# Shaping a minibinder against the G10 protein

Target, the eukaryotic G10 protein: MPKIKRGRKPPPEGWDLVEPTLTELQQKMREAENEGHEGKRKSESLWPVFRLHHQRSRYIYDMFYRRKAISRELYDYCLKEGYADGALIAKWKKVGYEKLCCLRCIQPKDTNYGTMCICRVPKDKLSEERVIECLHCGCRGCASGS

Starting minibinder, 77 residues: GPELERELARIEREAEAEEARLMREFEAELERIQEEGERRGESYREVLKKEHKAYSRFMIKQMDNFMEYPRKSAAAQ

In silico complex, binder last:
């Protein structure tokens, strides 16, 4: 009678090097979530979650593409398991998108009247140099060259 | 009014300056880790452990700075 095994696949070599960093970010997320929401808008309460996912993706992107410090196997594991956003990383490799905060900011159907998010407008194109605030993650501008 | 707008702009400039400072500090720390590892003959894995810790410290400071801006802006309003 075959034995049915349950459990997650063992992580690739090198997981022990990245996992402490991911765990510390998760702990910081829990601390931010445990703060009161007094004085916060509803969107602000979600910003730490979006920022954590962006930070994790940037960390894995930097380790694989810029520093060449992790293997392809570990990189693919991180993408497959949801520790990093492969579609976002793909945009960071393209000219003009090196700082992109999230994919929703460049999809017209996800913005009012089919325009990009205000955080994609270069600051020198704003008539009043006003404060920029991303609808999704609270970033203050992610256009390249800013 | 105009006074509130100036205060909010000041708070934003401070947050941006702190972000830039944190980035420079982090990049300098990474350079120090690599130079020291080469000088001491440290293994690839030993250098990576130090680099991962530097990344963790940087990202925590970055998140702290990011979260401080909404608190200061709300207090000014």
């Amino acid at each position: 009678m075959p034995k049915i095994k349950r459990g997650r696949k063992p992580p690739p070599e090198g997981w022990d090097l990245v996992e402490p960093t991911l765990t510390e970010l998760q702990q910081k997320m829990r601390e931010a979530e445990n703060e009161g929401h007094e004085g916060k808008r509803k969107s602000e309460s979600l910003w730490p979650v979006f920022r954590l996912h962006h930070q994790r993706s940037r960390y894995i992107y930097d380790m694989f593409y810029r520093r060449k410090a992790i293997s392809r196997e570990l990189y693919d594991y991180c993408l497959k398991e949801g520790y990093a956003d492969g579609a976002l990383i793909a945009k960071w490799k393209k000219v003009g998108y090196e700082k992109l905060c999230c994919l929703r900011c460049i999809q017209p159907k996800d913005t009012n009247y089919g325009t990009m998010c205000i955080c994609r407008v270069p600051k020198d194109k704003l008539s009043e140099e006003r404060v920029i605030e991303c609808l999704h993650c609270g970033c203050r501008g992610c256009a390249s060259g800013s | 009014g105009p006074e509130l707008e100036r205060e909010l702009a000041r708070i934003e400039r401070e947050a941006e300056a702190e972000e830039a400072r944190l980035m420079r500090e982090f990049e300098a720390e990474l350079e120090r880790i690599q130079e020291e590892g080469e000088r001491r003959g440290e293994s690839y894995r030993e250098v990576l452990k130090k680099e991962h810790k530097a990344y963790s410290r940087f990202m925590i400071k970055q998140m702290d700075n990011f979260m401080e801006y909404p608190r200061k802006s709300a207090a000014a309003q």

The binder's second helix lies along a largely helical site, where target Leu17, Leu25, Trp47, Pro48, Tyr59 and Met63 offer nonpolar surface among polar and charged neighbours. All structures and binding outcomes here are computed predictions, and none has been measured.

Each trial makes a replacement in the second helix of the parent sequence, meaning the best binder so far. The parent changes only where stated.

## Trial 1

Q: Binder His52 rests against target Leu17 and Met63 and hydrogen-bonds to Tyr59. Might the His52Ile variant be expected to bind more poorly?

A: Yes, far poorer binding is expected. The binder can no longer be placed reliably. Isoleucine cannot make the side-chain hydrogen bond, which may be why.

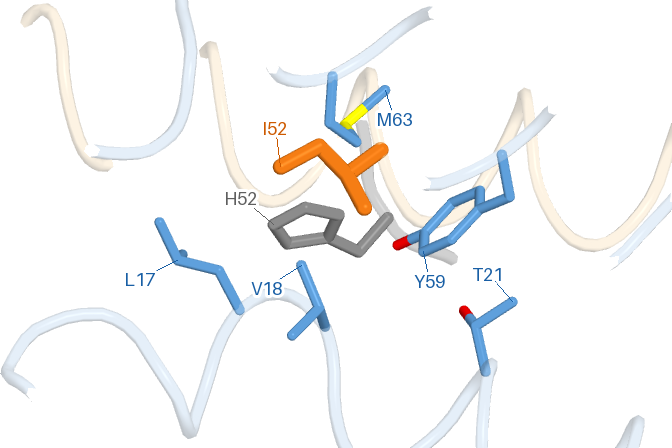
His52Ile near target Leu17, Tyr59 and Met63, with the old side chain gray, the new one orange and target residues blue. Each close-up shows one of several predicted models, with close polar atoms joined by dashes; the text goes by what most predictions agree on, which may be fewer bonds.

## Trial 2

Q: Binder Tyr55 lies against target Tyr59, Asp62 and Met63. What verdict would you give Tyr55Trp?

A: Unfavourable; predicted binding goes down. Tryptophan keeps the first two contacts but loses target Met63. Binder Gln62 also loses its hydrogen bond to target Gln55, although binder Glu19 gains a salt bridge to target Arg140. The larger ring probably fits less well.

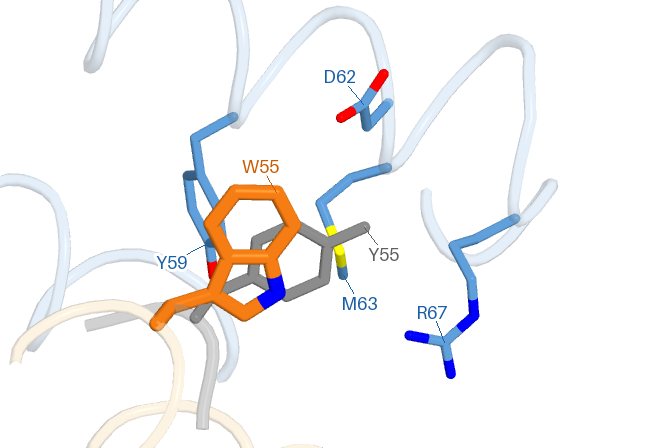
Tyr55Trp beside target Tyr59, Asp62, Met63 and Arg67.

## Trial 3

Q: Binder Glu51 forms a salt bridge with target Arg67. Is it true that Glu51Gln would leave binding unaffected?

A: Yes, predicted binding is essentially unaffected. Glutamine has no lasting target contact, suggesting that the bridge adds little, as is common where water competes for the charges.

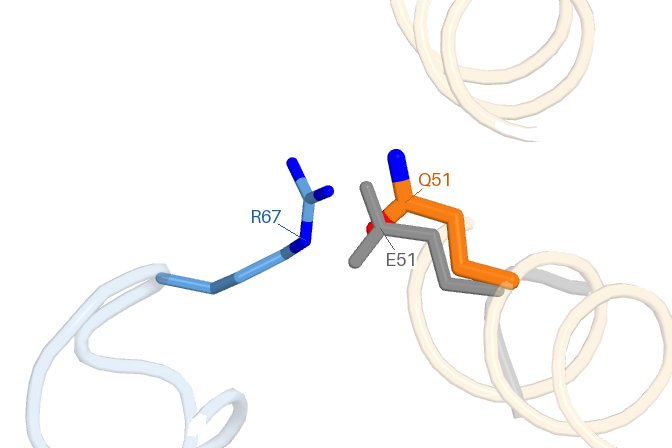
Glu51Gln beside target Arg67.

## Trial 4

Q: Binder His52 touches target Leu17, Tyr59 and Met63. Is His52Ser harmful or helpful to the complex?

A: Neither; it is predicted to be roughly neutral. Serine keeps the hydrogen bond to target Tyr59, bonds to the backbone of Leu17, and uses its own backbone to bond to Thr21. Set against isoleucine, this suggests that hydrogen bonding matters more here than bulk.

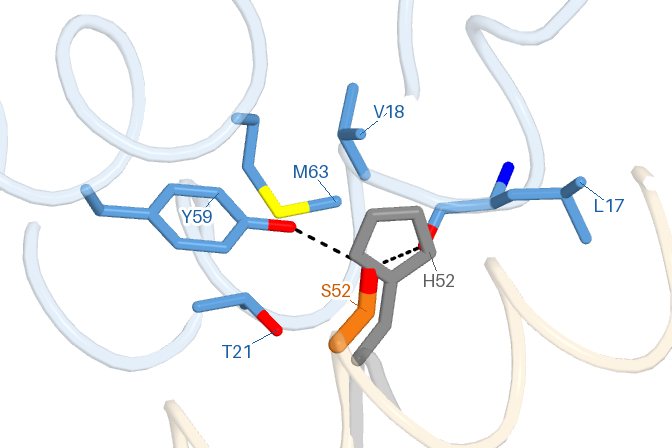
His52Ser among target Leu17, Thr21 and Tyr59.

## Trial 5

Q: Binder Met59 nestles against target Leu25, Gln55 and Tyr59, and its backbone hydrogen-bonds to Gln55. Is Met59Val an improvement over the parent sequence?

A: No, it is a predicted step backward. Valine reaches only target Leu25, and binder His52 loses its hydrogen bond to target Tyr59. A short, branched side chain seems unable to fill methionine's space.

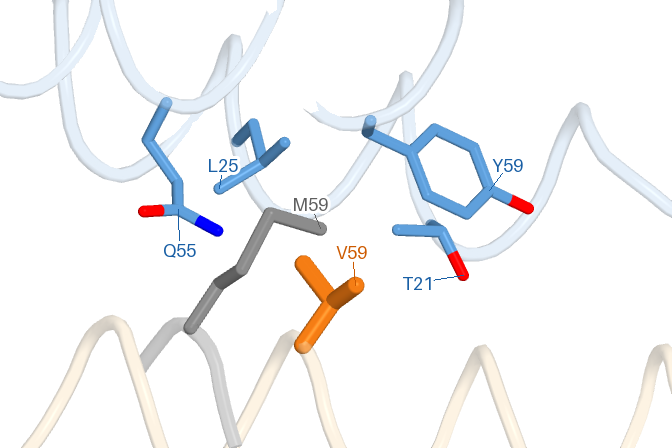
Met59Val among target Leu25, Gln55 and Tyr59.

## Trial 6

Q: Binder Met67 leans on target Pro48. Might the Met67Ala variant be expected to bind more poorly?

A: Yes, poorer binding is expected. Alanine makes no persistent contact, and binder Gln62 loses its bond to target Gln55. New salt bridges to target Glu129 and Arg140 apparently fail to make up for the lost nonpolar packing.

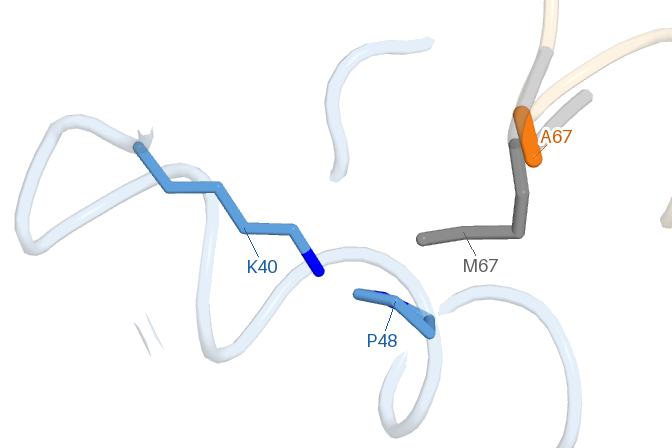
Met67Ala near target Lys40 and Pro48.

## Trial 7

Q: Binder Met59 contacts target Leu25, Gln55 and Tyr59. What verdict would you give Met59Arg?

A: Strongly unfavourable; predicted binding falls sharply, and no dependable bound arrangement emerges. Arginine has the length that valine lacks, but probably pushes a charge into a partly nonpolar space.

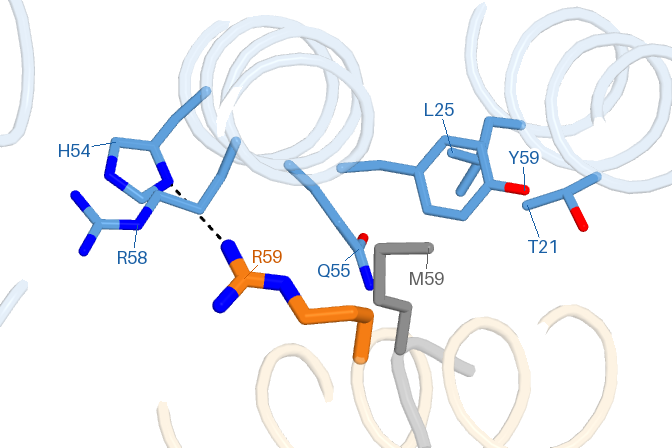
Met59Arg among target Leu25, Gln55, Arg58 and Tyr59.

## Trial 8

Q: Binder His52 bonds to target Tyr59 while touching Leu17 and Met63. Is it true that His52Lys would leave binding unaffected?

A: No, predicted binding drops steeply. The modelled complex is too uncertain to assign contacts. Since serine is tolerated, lysine's charge and length may be the trouble beside these nonpolar residues.

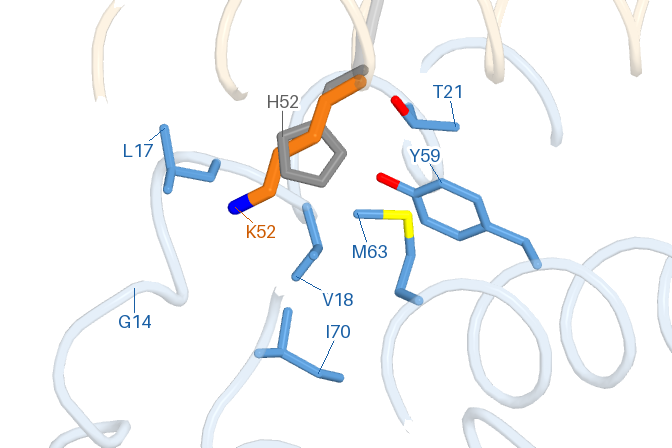
His52Lys, laid onto the parent's pose, near target Leu17, Tyr59 and Met63.

## Trial 9

Q: Binder Met67 sits against target Pro48. Is Met67Asp harmful or helpful to the complex?

A: Very harmful, by prediction, with no trustworthy placement of the binder. Aspartate probably gives up packing as alanine does, while also bringing a charge toward the nonpolar proline ring.

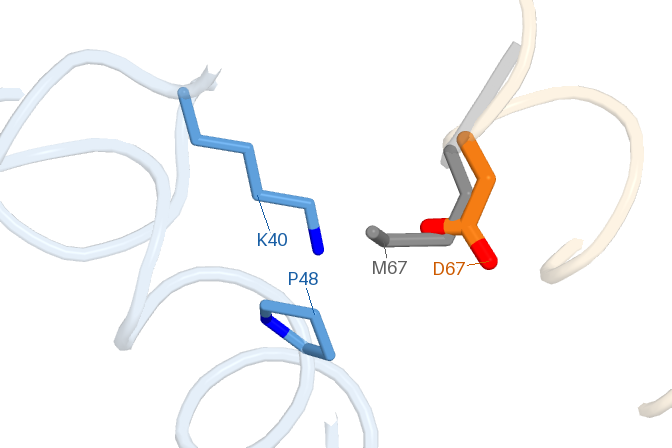
Met67Asp near target Lys40 and Pro48.

## Trial 10

Q: Binder Ser73 has no consistent contact with the target. Is Ser73Lys an improvement over the parent sequence?

A: Yes, a predicted improvement, and it is carried forward. Lysine forms a salt bridge with target Glu133, while binder Leu8 and Glu12 gain contacts with target Val131 and Ile132, respectively. These gains appear to outweigh lysine's closeness to the like charge of target Arg41.

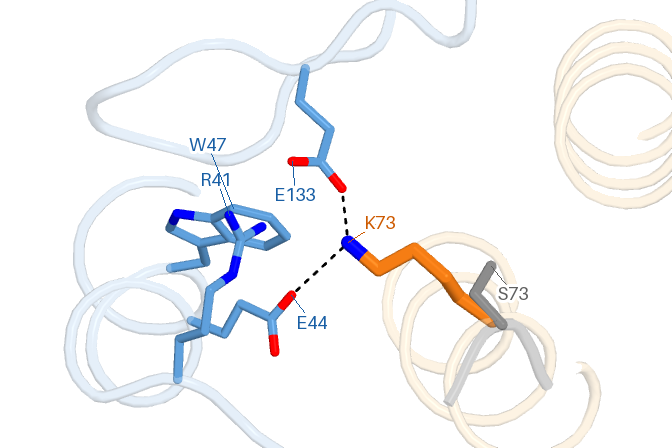
Ser73Lys among target Arg41, Glu44, Trp47 and Glu133.

## Trial 11

Q: In the new parent, binder Tyr55 touches target Tyr59, Asp62 and Met63 and also hydrogen-bonds to Asp62. Might Tyr55Trp be expected to weaken binding here?

A: Yes, poorer binding is expected. Tryptophan touches the same residues without the hydrogen bond, and binder Glu12 loses packing against target Val131 and Ile132. Tyrosine's size and hydroxyl seem better suited to this spot.

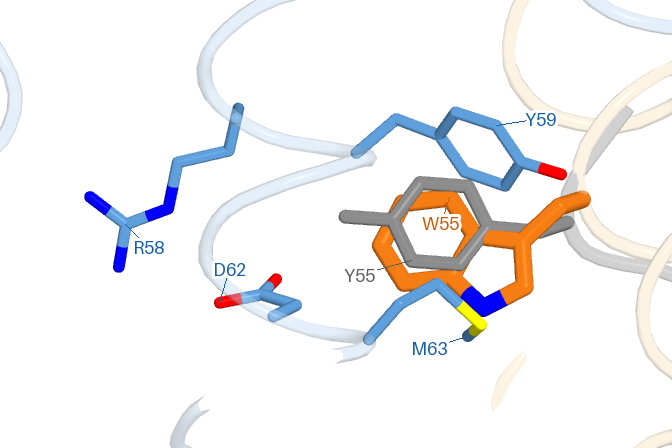
Tyr55Trp beside target Arg58, Tyr59, Asp62 and Met63.

## Trial 12

Q: Binder His52 now presses against target Leu17, Tyr59 and Met63, still hydrogen-bonding to Tyr59. What verdict would you give His52Ile in this parent?

A: Strongly unfavourable; computed binding goes far down. Isoleucine retains only target Met63, and the recently gained contacts of binder Leu8 and Glu12 disappear, though others form elsewhere. This again points to a need for an uncharged hydrogen-bonding side chain.

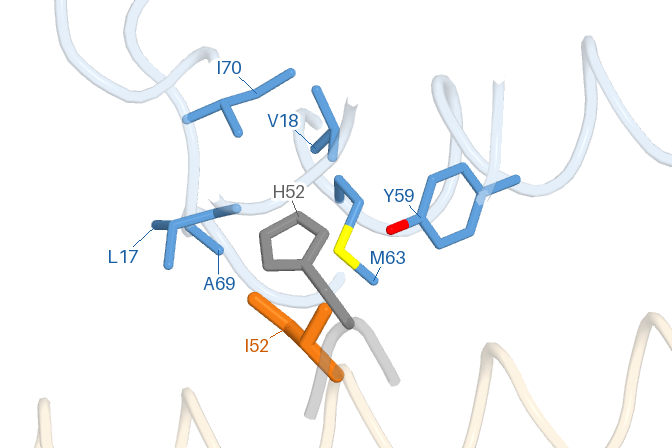
His52Ile among target Leu17, Tyr59, Met63 and Ala69.

## Trial 13

Q: Binder Pro70 rests on target Trp47. Is it true that Pro70Gln would leave binding unaffected?

A: No, predicted binding rises, and the replacement joins Ser73Lys in the parent sequence. Glutamine hydrogen-bonds to the backbone of target Glu44 and lies against Pro48. Binder Phe66 and Ala74 gain contacts with target Pro48 and Gly39, respectively, while some first-helix contacts go. Both the new bond and a more regular helix without proline may contribute.

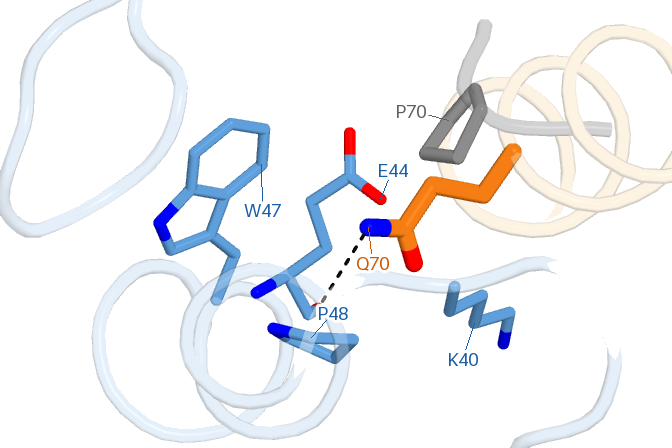
Pro70Gln near target Glu44, Trp47 and Pro48.

## Trial 14

Q: Binder Asp64 forms a salt bridge with target Lys28. Is Asp64Pro harmful or helpful to the complex?

A: It is predicted to be very harmful. Proline finds no stable partner, and neighbouring binder residues Gln62, Met63 and Met67 lose contacts, despite gains on the first helix. Beyond removing the bridge, proline probably distorts the helix, since it lacks a backbone amide hydrogen.

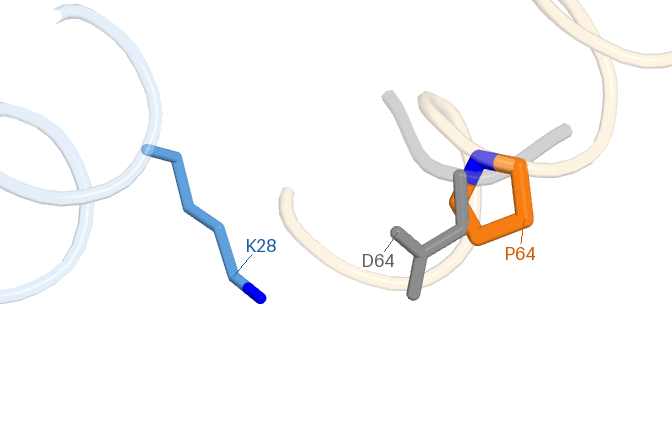
Asp64Pro beside target Lys28.

## Trial 15

Q: Binder Leu48 touches target Leu17 and Ala69. Is Leu48Phe an improvement over the parent sequence?

A: No, predicted binding is on par. Phenylalanine keeps only target Ala69, and binder Tyr44 loses its hydrogen bond to the backbone of target Lys68. The contacts do not explain why these losses cost so little.

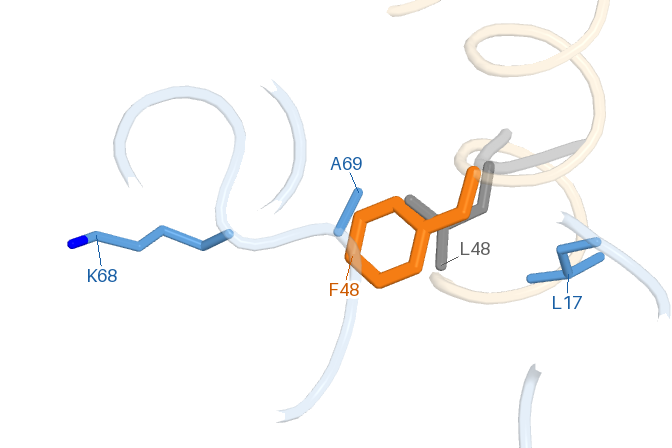
Leu48Phe near target Leu17, Lys68 and Ala69.

## Trial 16

Q: The binder's own Met63 sits among target Lys28, Pro48, Arg51 and Leu52. Might the Met63Ile variant be expected to bind more poorly?

A: No; similar binding is expected. Isoleucine keeps all of these but Arg51, with mixed gains and losses elsewhere. It seems to preserve enough nonpolar packing.

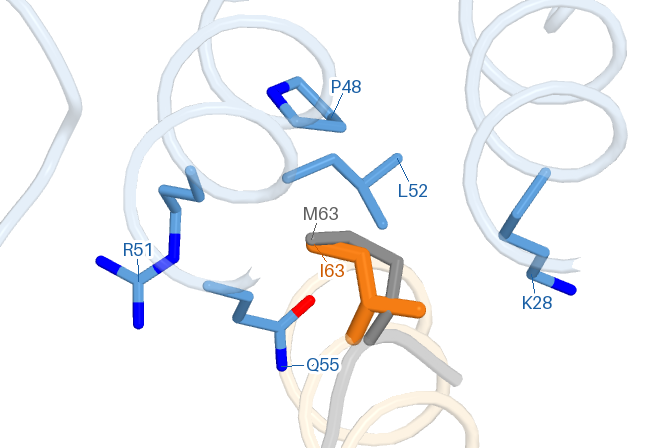
Met63Ile among target Lys28, Pro48, Arg51 and Leu52.

## The final design

The best design carries Pro70Gln + Ser73Lys and is predicted to bind far better than the start, with a confidently modelled interface.

Final sequence: GPELERELARIEREAEAEEARLMREFEAELERIQEEGERRGESYREVLKKEHKAYSRFMIKQMDNFMEYQRKKAAAQ

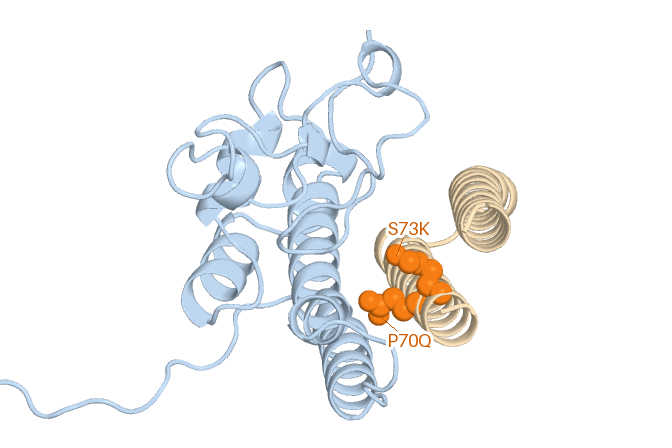
The final complex, target pale blue and binder pale orange, with the Pro70Gln + Ser73Lys side chains as orange spheres.

## What this target wants

The predictions favour an unbroken helix, with binder positions 52, 55, 59 and 67 carrying the interface. Position 52 suits histidine or serine, which can hydrogen-bond to target Tyr59. Position 55 prefers tyrosine to tryptophan, and positions 59 and 67 prefer long, nonpolar methionine. Toward the helix's end, the models favour glutamine at 70, reaching the backbone of target Glu44, and lysine at 73, which pairs with target Glu44 and Glu133 in the final complex.

Binder positions 48, 51 and 63 tolerate the conservative replacements tried. The predictions argue against isoleucine or lysine at 52, shorter or charged side chains at 59 and 67, and proline within the binding helix.